The target is the T3SS negative regulator GrlR.

Target sequence: MTIRNGLYHIRIEMLDAVQGGNQGVMVLRDGTMRGGDSFFFAYGSYTSADGKWKGELTNEEHSPSFDERPVWGRKVVTIGFSGTYTDDTAYGEGIALAGKQSIRFKGNLRLLVPD

Starting minibinder sequence: SKEEKEVRKKVKDHLERFEHVMDAKITKSKVESIEKVEKPDGTEFLVIVNIIYYKLAKGPGFPPGPEQYGELQITIF

Co-folded model of the target and the binder:
């Protein structure tokens, strides 16, 4: 059994620093991920089997979070994660690389609209 | 110091997690600095770690990646 295809809600919390939660949506489909929030979009891939999943994701800024106008050096976050899933939820934990910063995080996904 | 030894242990755990989720092997690591930062919510440490690593092979026909240098800035609480 693999993780179900569909549109998910995602909530992310940083484990090494308190910056508040971030929420968005993510489409999971046949080993690909696509999603985003107000400021970032995300793309990546995963594998899943037997209630366990592992993947990678790139988060890139599409809109400045404040009055910033990035012409060069858009913020990019590289993410690796692993975790577990059920029929309608998923949990992931791993490392986010933002420039030189290496940050532990956890994320929770909840199925909104199944394929 | 005792505090420094605890920080170095937590850094090692962080690097092991890095290896796992990034599908990488760290062949060398060196803690370059540990900065203690006092905050209202408690003490944190900003740690600069230099690593040499490579990406693991993904299967037959997909060899490991080349060695790379990395500088990681890790916050330990």
């Amino acid at each position: 059994m693999t993780i179900r295809n569909g549109l998910y809600h995602i909530r992310i919390e940083m484990l090494d620093a308190v910056q508040g939660g971030n929420q968005g949506v993510m489409v999971l489909r046949d080993g690909t991920m696509r999603g985003g929030d107000s400021f970032f979009f995300a793309y990546g891939s995963y594998t899943s089997a037997d209630g366990k999943w592992k993947g990678e994701l790139t988060n890139e800024e599409h809109s400045p979070s404040f009055d910033e106008r990035p012409v060069w050096g858009r913020k990019v976050v590289t993410i690796g994660f692993s975790g577990t899933y059920t029929d309608d939820t998923a949990y992931g934990e791993g490392i986010a690389l933002a420039g030189k910063q290496s940050i532990r995080f956890k994320g929770n996904l909840r199925l909104l609209v199944p394929d | 110091s005792k505090e420094e030894k605890e920080v170095r242990k937590k850094v090692k755990d962080h690097l092991e997690r890095f290896e796992h989720v990034m599908d990488a092997k760290i062949t060398k690591s060196k803690v370059e600095s540990i900065e203690k930062v006092e905050k209202p919510d408690g003490t944190e440490f900003l740690v600069i770690v230099n690593i040499i690593y490579y990406k693991l092979a993904k299967g037959p026909g997909f060899p490991p990646g080349p060695e790379q240098y990395g500088e990681l800035q890790i916050t330990i609480f």

All structures and outcomes here are computed predictions, and none has been tested by experiment.

What happens when Leu72→Phe puts an aromatic ring on the binder's third strand? Predicted affinity is about the same. The leucine rests against the target's Ser102, and the phenylalanine keeps that contact while also reaching Leu97. Touching more of the target does not by itself make a better design, and the starting sequence remains the baseline.

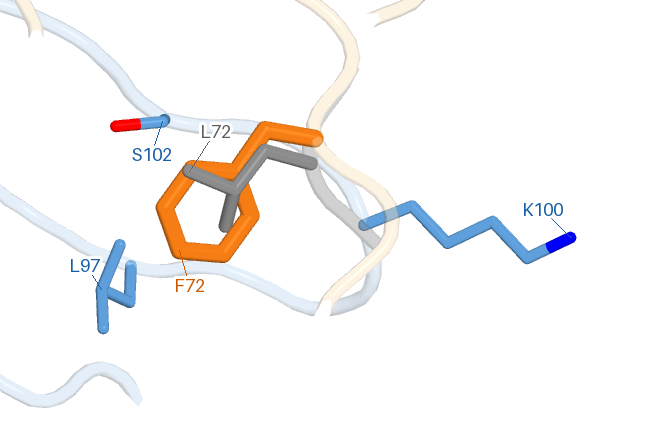
Leu72→Phe, with the old side chain in gray, the new one in orange, and the target's Leu97, Lys100 and Ser102 in blue. Throughout, dashed lines are the polar contacts of just the one model drawn; a bond that most other predictions lack is treated as absent in the text.

What does the same ring do in the binder's first helix, as Met22→Phe? It brings a large predicted gain. The methionine lies against the target's Ile95 and Leu97; the phenylalanine holds both and extends to Glu56, Ile79 and Gly80. Glycine leaves the face of a strand exposed, so a broad, flat ring plausibly covers this patch better than a flexible chain. The binder's Lys55 also gains a salt bridge to the target's Glu56. This variant becomes the baseline.

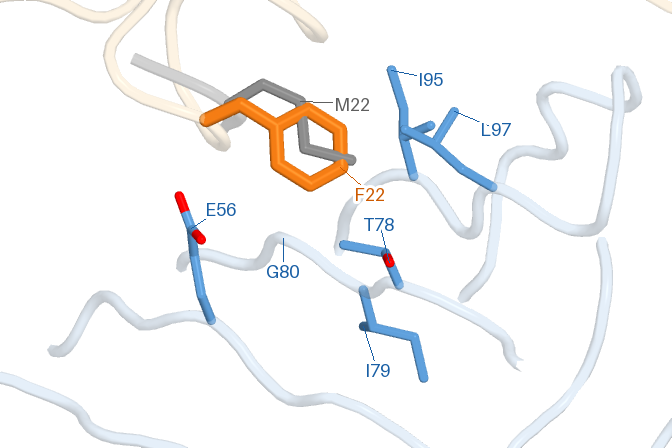
Met22→Phe with the target's Glu56, Thr78, Ile79, Gly80, Ile95 and Leu97.

How does His20→Glu fare, placing an acid near the target's Lys54? It is predicted to impair binding. Either residue makes a hydrogen bond to the target's Ser82 and a backbone hydrogen bond to Lys54, but only histidine also packs against them. No salt bridge appears in exchange, so the lost packing may account for the cost. His20 stays.

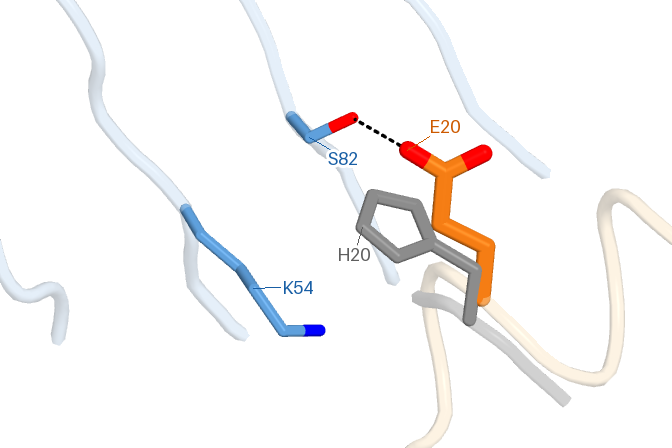
His20→Glu beside the target's Lys54 and Ser82.

What if a charge leaves the helix, through Arg17→Leu? Predicted affinity increases. The arginine touches the target's Gly94, Ile95 and Arg104, which brings two positive charges close together. Leucine touches the same residues, probably with the advantage of removing that repulsion. The substitution joins Phe22 in the baseline.

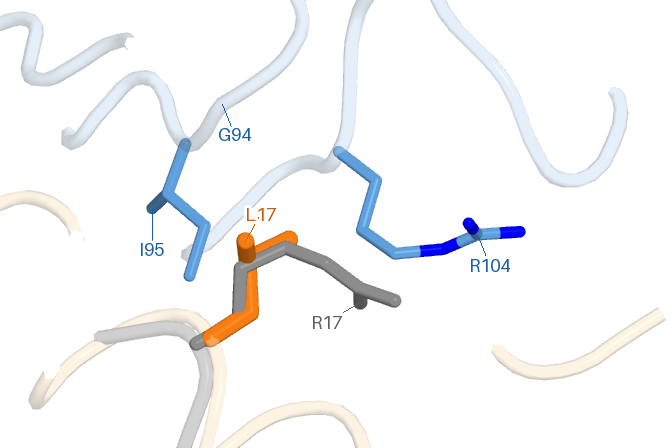
Arg17→Leu with the target's Gly94, Ile95 and Arg104.

What comes of exchanging one ring for another, with Phe22→His? The result is a large predicted loss. Histidine keeps the contacts with the target's Ile79, Gly80, Ile95 and Leu97, and even adds Thr78 and a hydrogen bond to the backbone of Ile95. Burying a polar ring on so greasy a patch probably costs more than that bond repays. The salt bridge from the binder's Lys55 also disappears, and the baseline keeps Phe22.

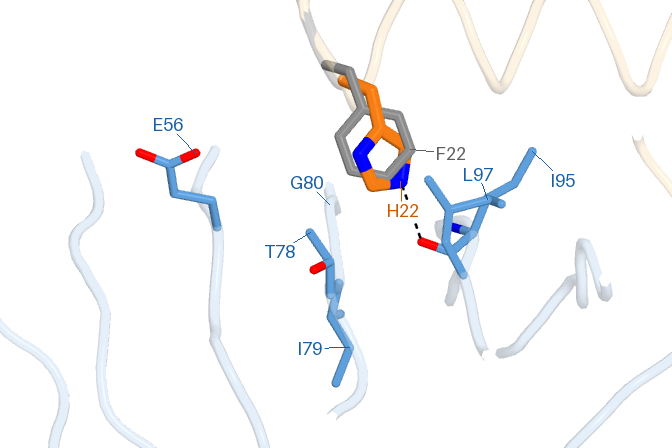
Phe22→His among the target's Glu56, Thr78, Ile79, Gly80, Ile95 and Leu97.

Suppose two neighbours change together, as Val21→Met/Phe22→Met? This is a poorer predicted binder. Val21 sits on the target's Gly80 and Phe81, and methionine there spreads further, to Ser82, Glu93, Gly94 and Ile95. Met22, meanwhile, picks up the target's Thr78 but lets go of Ile79 and Gly80. Losing the ring is a likely cause, given the earlier comparison at position 22, though this step cannot separate the two effects. Neither substitution is kept.

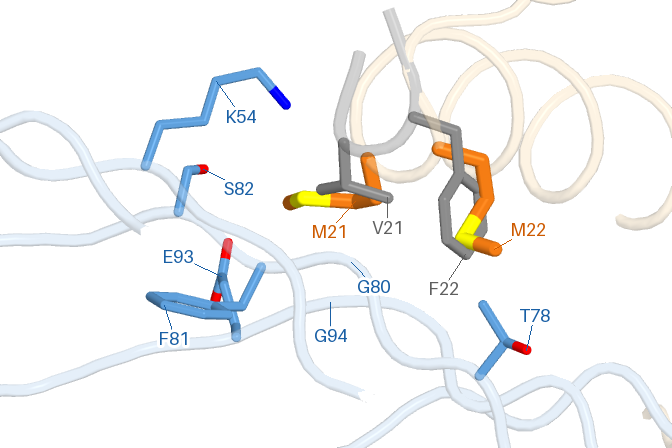
Val21→Met/Phe22→Met with the target's Thr78, Gly80, Phe81, Ser82, Glu93 and Gly94.

How does the third strand respond to Gln73→Asn/Thr75→Ile? Predicted affinity is much lower. The shorter asparagine preserves the backbone hydrogen bonds to the target's Lys100 and Ser102 but no longer reaches Gln101. Isoleucine gives up the threonine's contact with the target's Val18 and only grazes Ser102. Either change could be responsible, and the baseline takes neither.

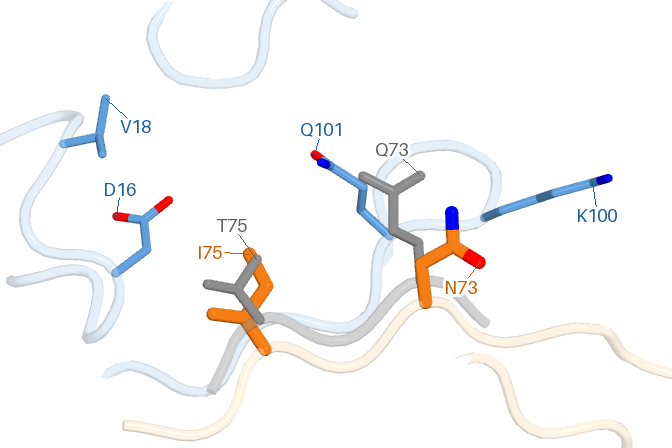
Gln73→Asn/Thr75→Ile near the target's Asp16, Val18, Lys100 and Gln101.

What about smaller polar residues in the helix, with His14→Thr/His20→Asn? The pair is predicted to impair binding severely. His14 packs against the target's Ile95 and Ser102 and hydrogen bonds to the serine's side chain and backbone, whereas threonine hardly reaches this surface. Asn20 retains the hydrogen bonds to the target's Lys54 and Ser82 but sheds the packing, as glutamate did. Both positions lose contact, so the blame cannot be apportioned, and both histidines stay.

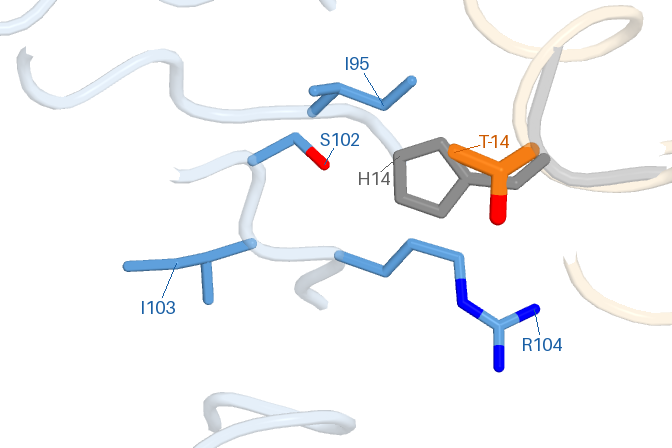
His14→Thr with the target's Ile95, Ser102, Ile103 and Arg104.

And if the binder's terminal residue turns polar, through Phe77→Gln? Predicted binding is essentially unchanged. Phenylalanine leans on the target's loop at Asp16 and Ala17, while glutamine touches Ala17 alone. The ring seems to contribute little here, and the baseline stays as it is.

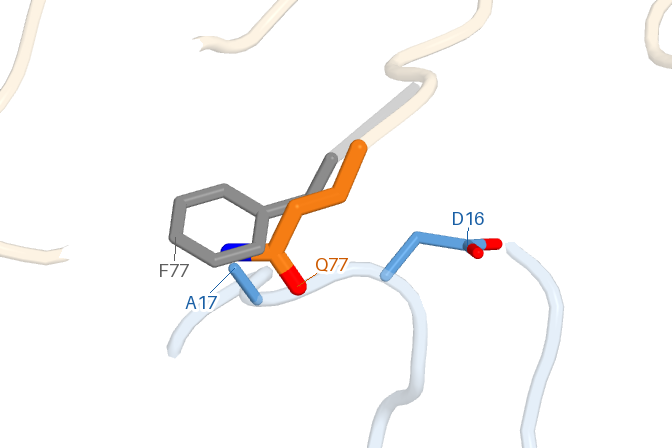
Phe77→Gln beside the target's Asp16 and Ala17.

What follows from adding two aromatic residues, Val21→Phe/Lys55→Tyr? Predicted affinity decreases sharply. Phe21 reaches beyond the target's Gly80 and Phe81 to Ser82, Glu93, Gly94 and Ile95, while the binder's Leu17 loses its hold on Gly94, Ile95 and Arg104, as though crowded out. On the binder's second strand, Tyr55 gives up the salt bridge to the target's Glu56. This step alone cannot say which matters more, and both are set aside.

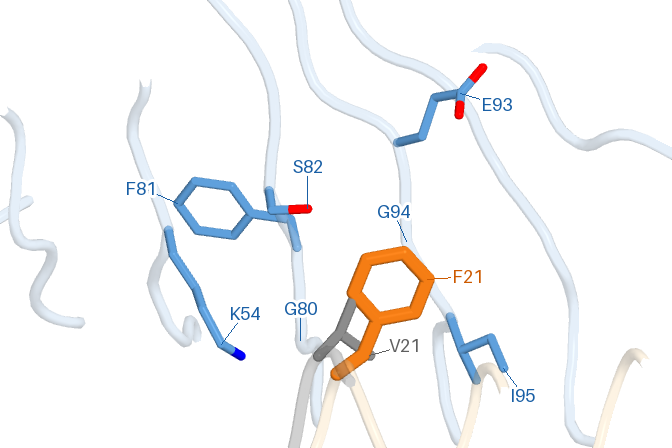
Val21→Phe with the target's Gly80, Phe81, Ser82, Glu93, Gly94 and Ile95.

How does a compact hydrophobic residue serve, in Phe22→Val? It makes a far poorer predicted binder. The variant cannot be placed on the target with confidence, so its contacts are unknown. Valine is presumably too short to span the target's Ile79, Gly80, Ile95 and Leu97 as the ring does, and Phe22 remains.

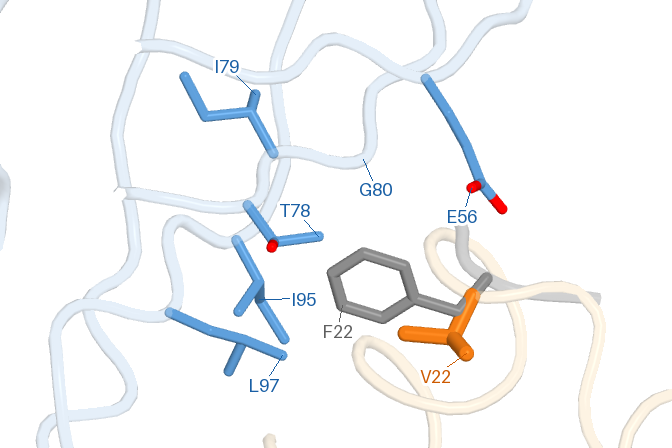
Phe22→Val, laid onto the baseline's pose, with the target's Glu56, Thr78, Ile79, Gly80, Ile95 and Leu97.

What does Ile74→Tyr do in the third strand? It produces a large predicted loss. Isoleucine merely brushes the target's Ser102, and tyrosine packs against it. Elsewhere the binder's His14 loses its bond to the backbone of that serine, and Thr75 leaves the target's Val18. The bulkier residue may disturb the strand's seating, but the contacts do not clearly explain so large an effect. Ile74 is retained.

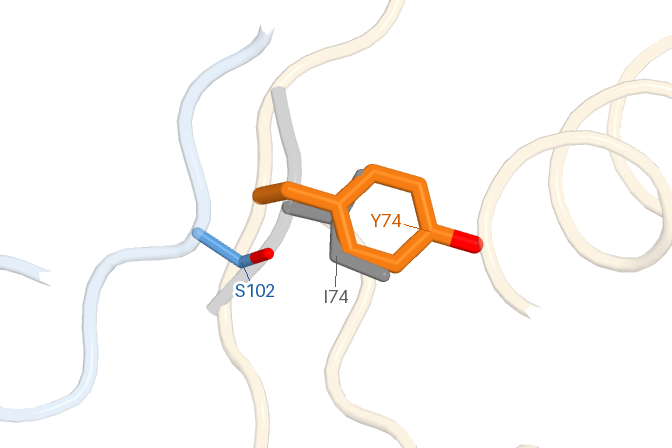
Ile74→Tyr next to the target's Ser102.

What is the effect of Lys55→Tyr on its own? Predicted affinity holds about level, and the baseline is unchanged. The salt bridge to the target's Glu56 goes, and tyrosine finds no lasting contact, so that bridge appears dispensable. This points to Val21→Phe as the main source of the loss when the two were combined.

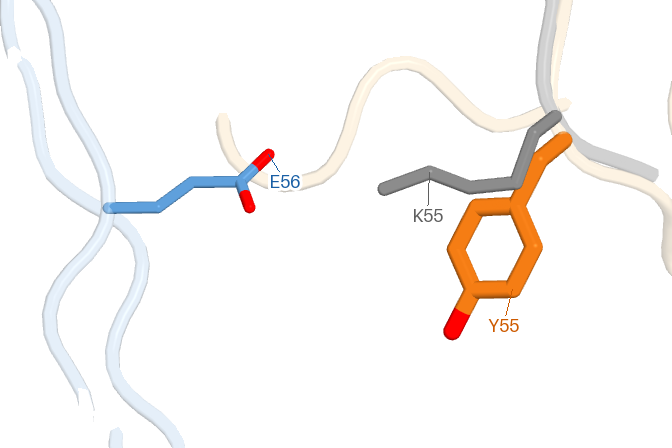
Lys55→Tyr with the target's Glu56.

What if a side chain is removed altogether, as in Leu72→Gly? Predicted affinity is far lower. The leucine's contact with the target's Ser102 vanishes, along with the salt bridge from the binder's Glu71 to the target's Lys100. Since leucine and phenylalanine serve about equally, the position seems to need some bulk, and flexible glycine may also loosen the strand. Leu72 stays.

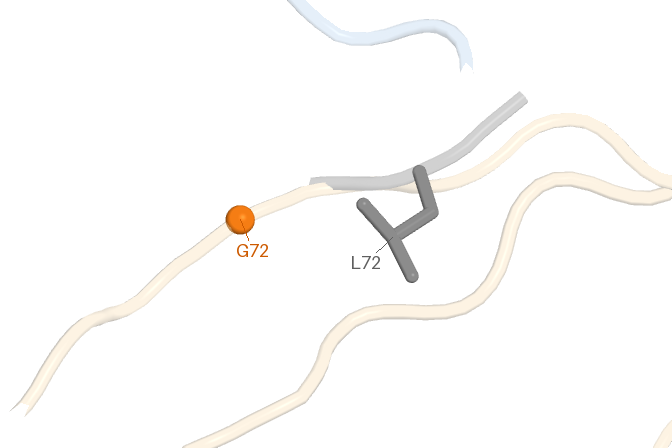
Leu72→Gly, with the old binder laid onto the new pose and no target residue near enough to be drawn.

How does His14→Met compare with the baseline? It is predicted to impair binding greatly. Methionine still packs against the target's Ile95 and Ser102 and adds Arg104, but the hydrogen bonds to Ser102 are gone. The binder's Phe18 and Leu72 lose contacts too. Filling the space is apparently not enough here, and His14 is kept.

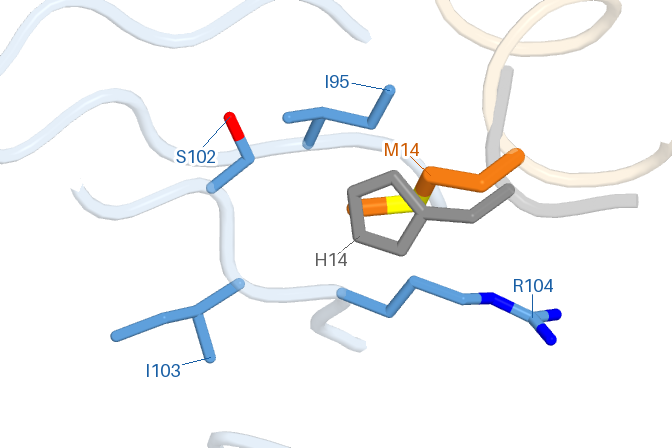
His14→Met with the target's Ile95, Ser102, Ile103 and Arg104.

What of an acid there and a larger terminal ring, His14→Asp/Phe77→Trp? Together they give a large predicted loss. Aspartate forms a salt bridge with the target's Arg104 but abandons the histidine's packing and hydrogen bonds, and tryptophan makes no stable contact where phenylalanine met Asp16 and Ala17. The other variants cast suspicion on position 14, although neither substitution is isolated. Both are dropped.

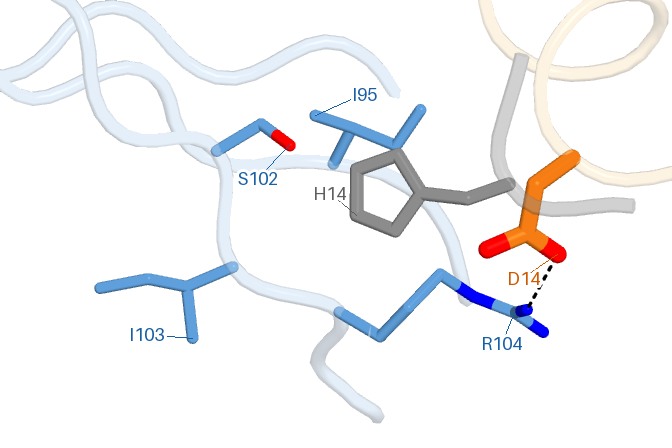
His14→Asp near the target's Ile95, Ser102, Ile103 and Arg104.

What happens with Gly70→Arg/Phe77→Gln? The pair is predicted to improve binding and becomes the baseline. Where glycine had no steady contact, arginine lies against the target's Leu97 and hydrogen bonds to the backbone of Gly99. Gln77 touches the target's Asp16 and Ala17, as phenylalanine did. Because Phe77→Gln alone made little difference, the arginine probably supplies the gain, which comes even though the binder's His14 loses its bond to the backbone of the target's Ser102.

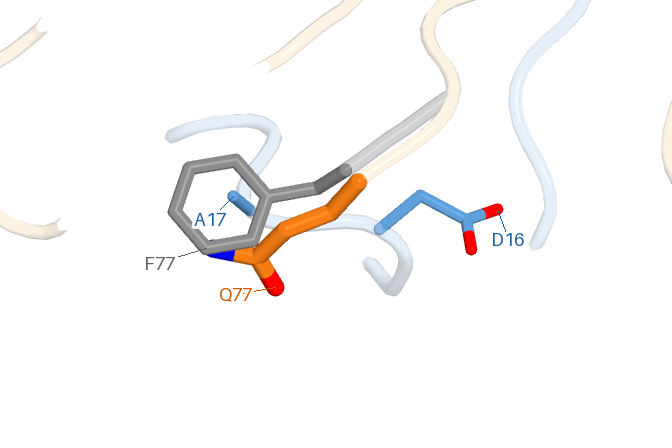
Phe77→Gln with the target's Asp16 and Ala17.

The best design overall carries Arg17→Leu/Met22→Phe/Gly70→Arg/Phe77→Gln. It is a far better predicted binder than the start, and its interface is modelled with confidence.

Final sequence: SKEEKEVRKKVKDHLELFEHVFDAKITKSKVESIEKVEKPDGTEFLVIVNIIYYKLAKGPGFPPGPEQYRELQITIQ

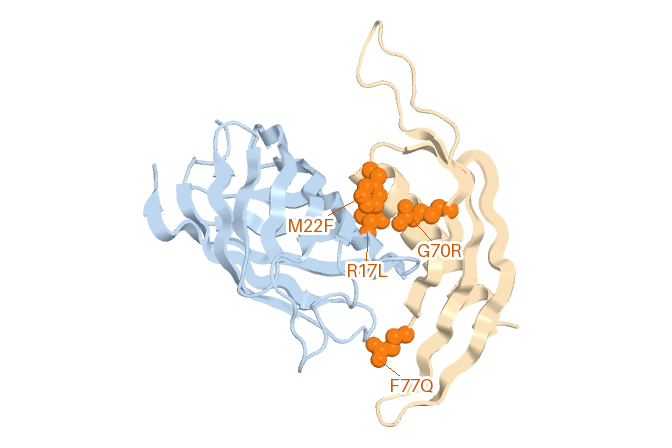
The whole final complex, with the target in pale blue, the binder in pale orange, and the side chains that differ from the start as orange spheres.

So what does GrlR want from a binder? In the helix, the predictions favor a large nonpolar ring at position 22, over the target's Ile79, Gly80, Ile95 and Leu97, and an uncharged, hydrophobic residue at 17, beside Arg104. They favor histidines at 14 and 20, which combine packing with hydrogen bonds to the target's Ser102 and Ser82, and a small residue such as valine at 21.

Along the binder's third strand, they favor keeping Ile74 and the Gln73 and Thr75 pair, with the backbone of Gln73 bonded to the target's Lys100 and Ser102. They also favor hydrophobic bulk at 72 and, probably, arginine at 70. The salt bridge at 55 and the ring at 77 appear optional. The changes to avoid, by these predictions, are a small or polar residue at 22, a positive charge at 17, replacement of either histidine, aromatic bulk at 21 or 74, and glycine at 72.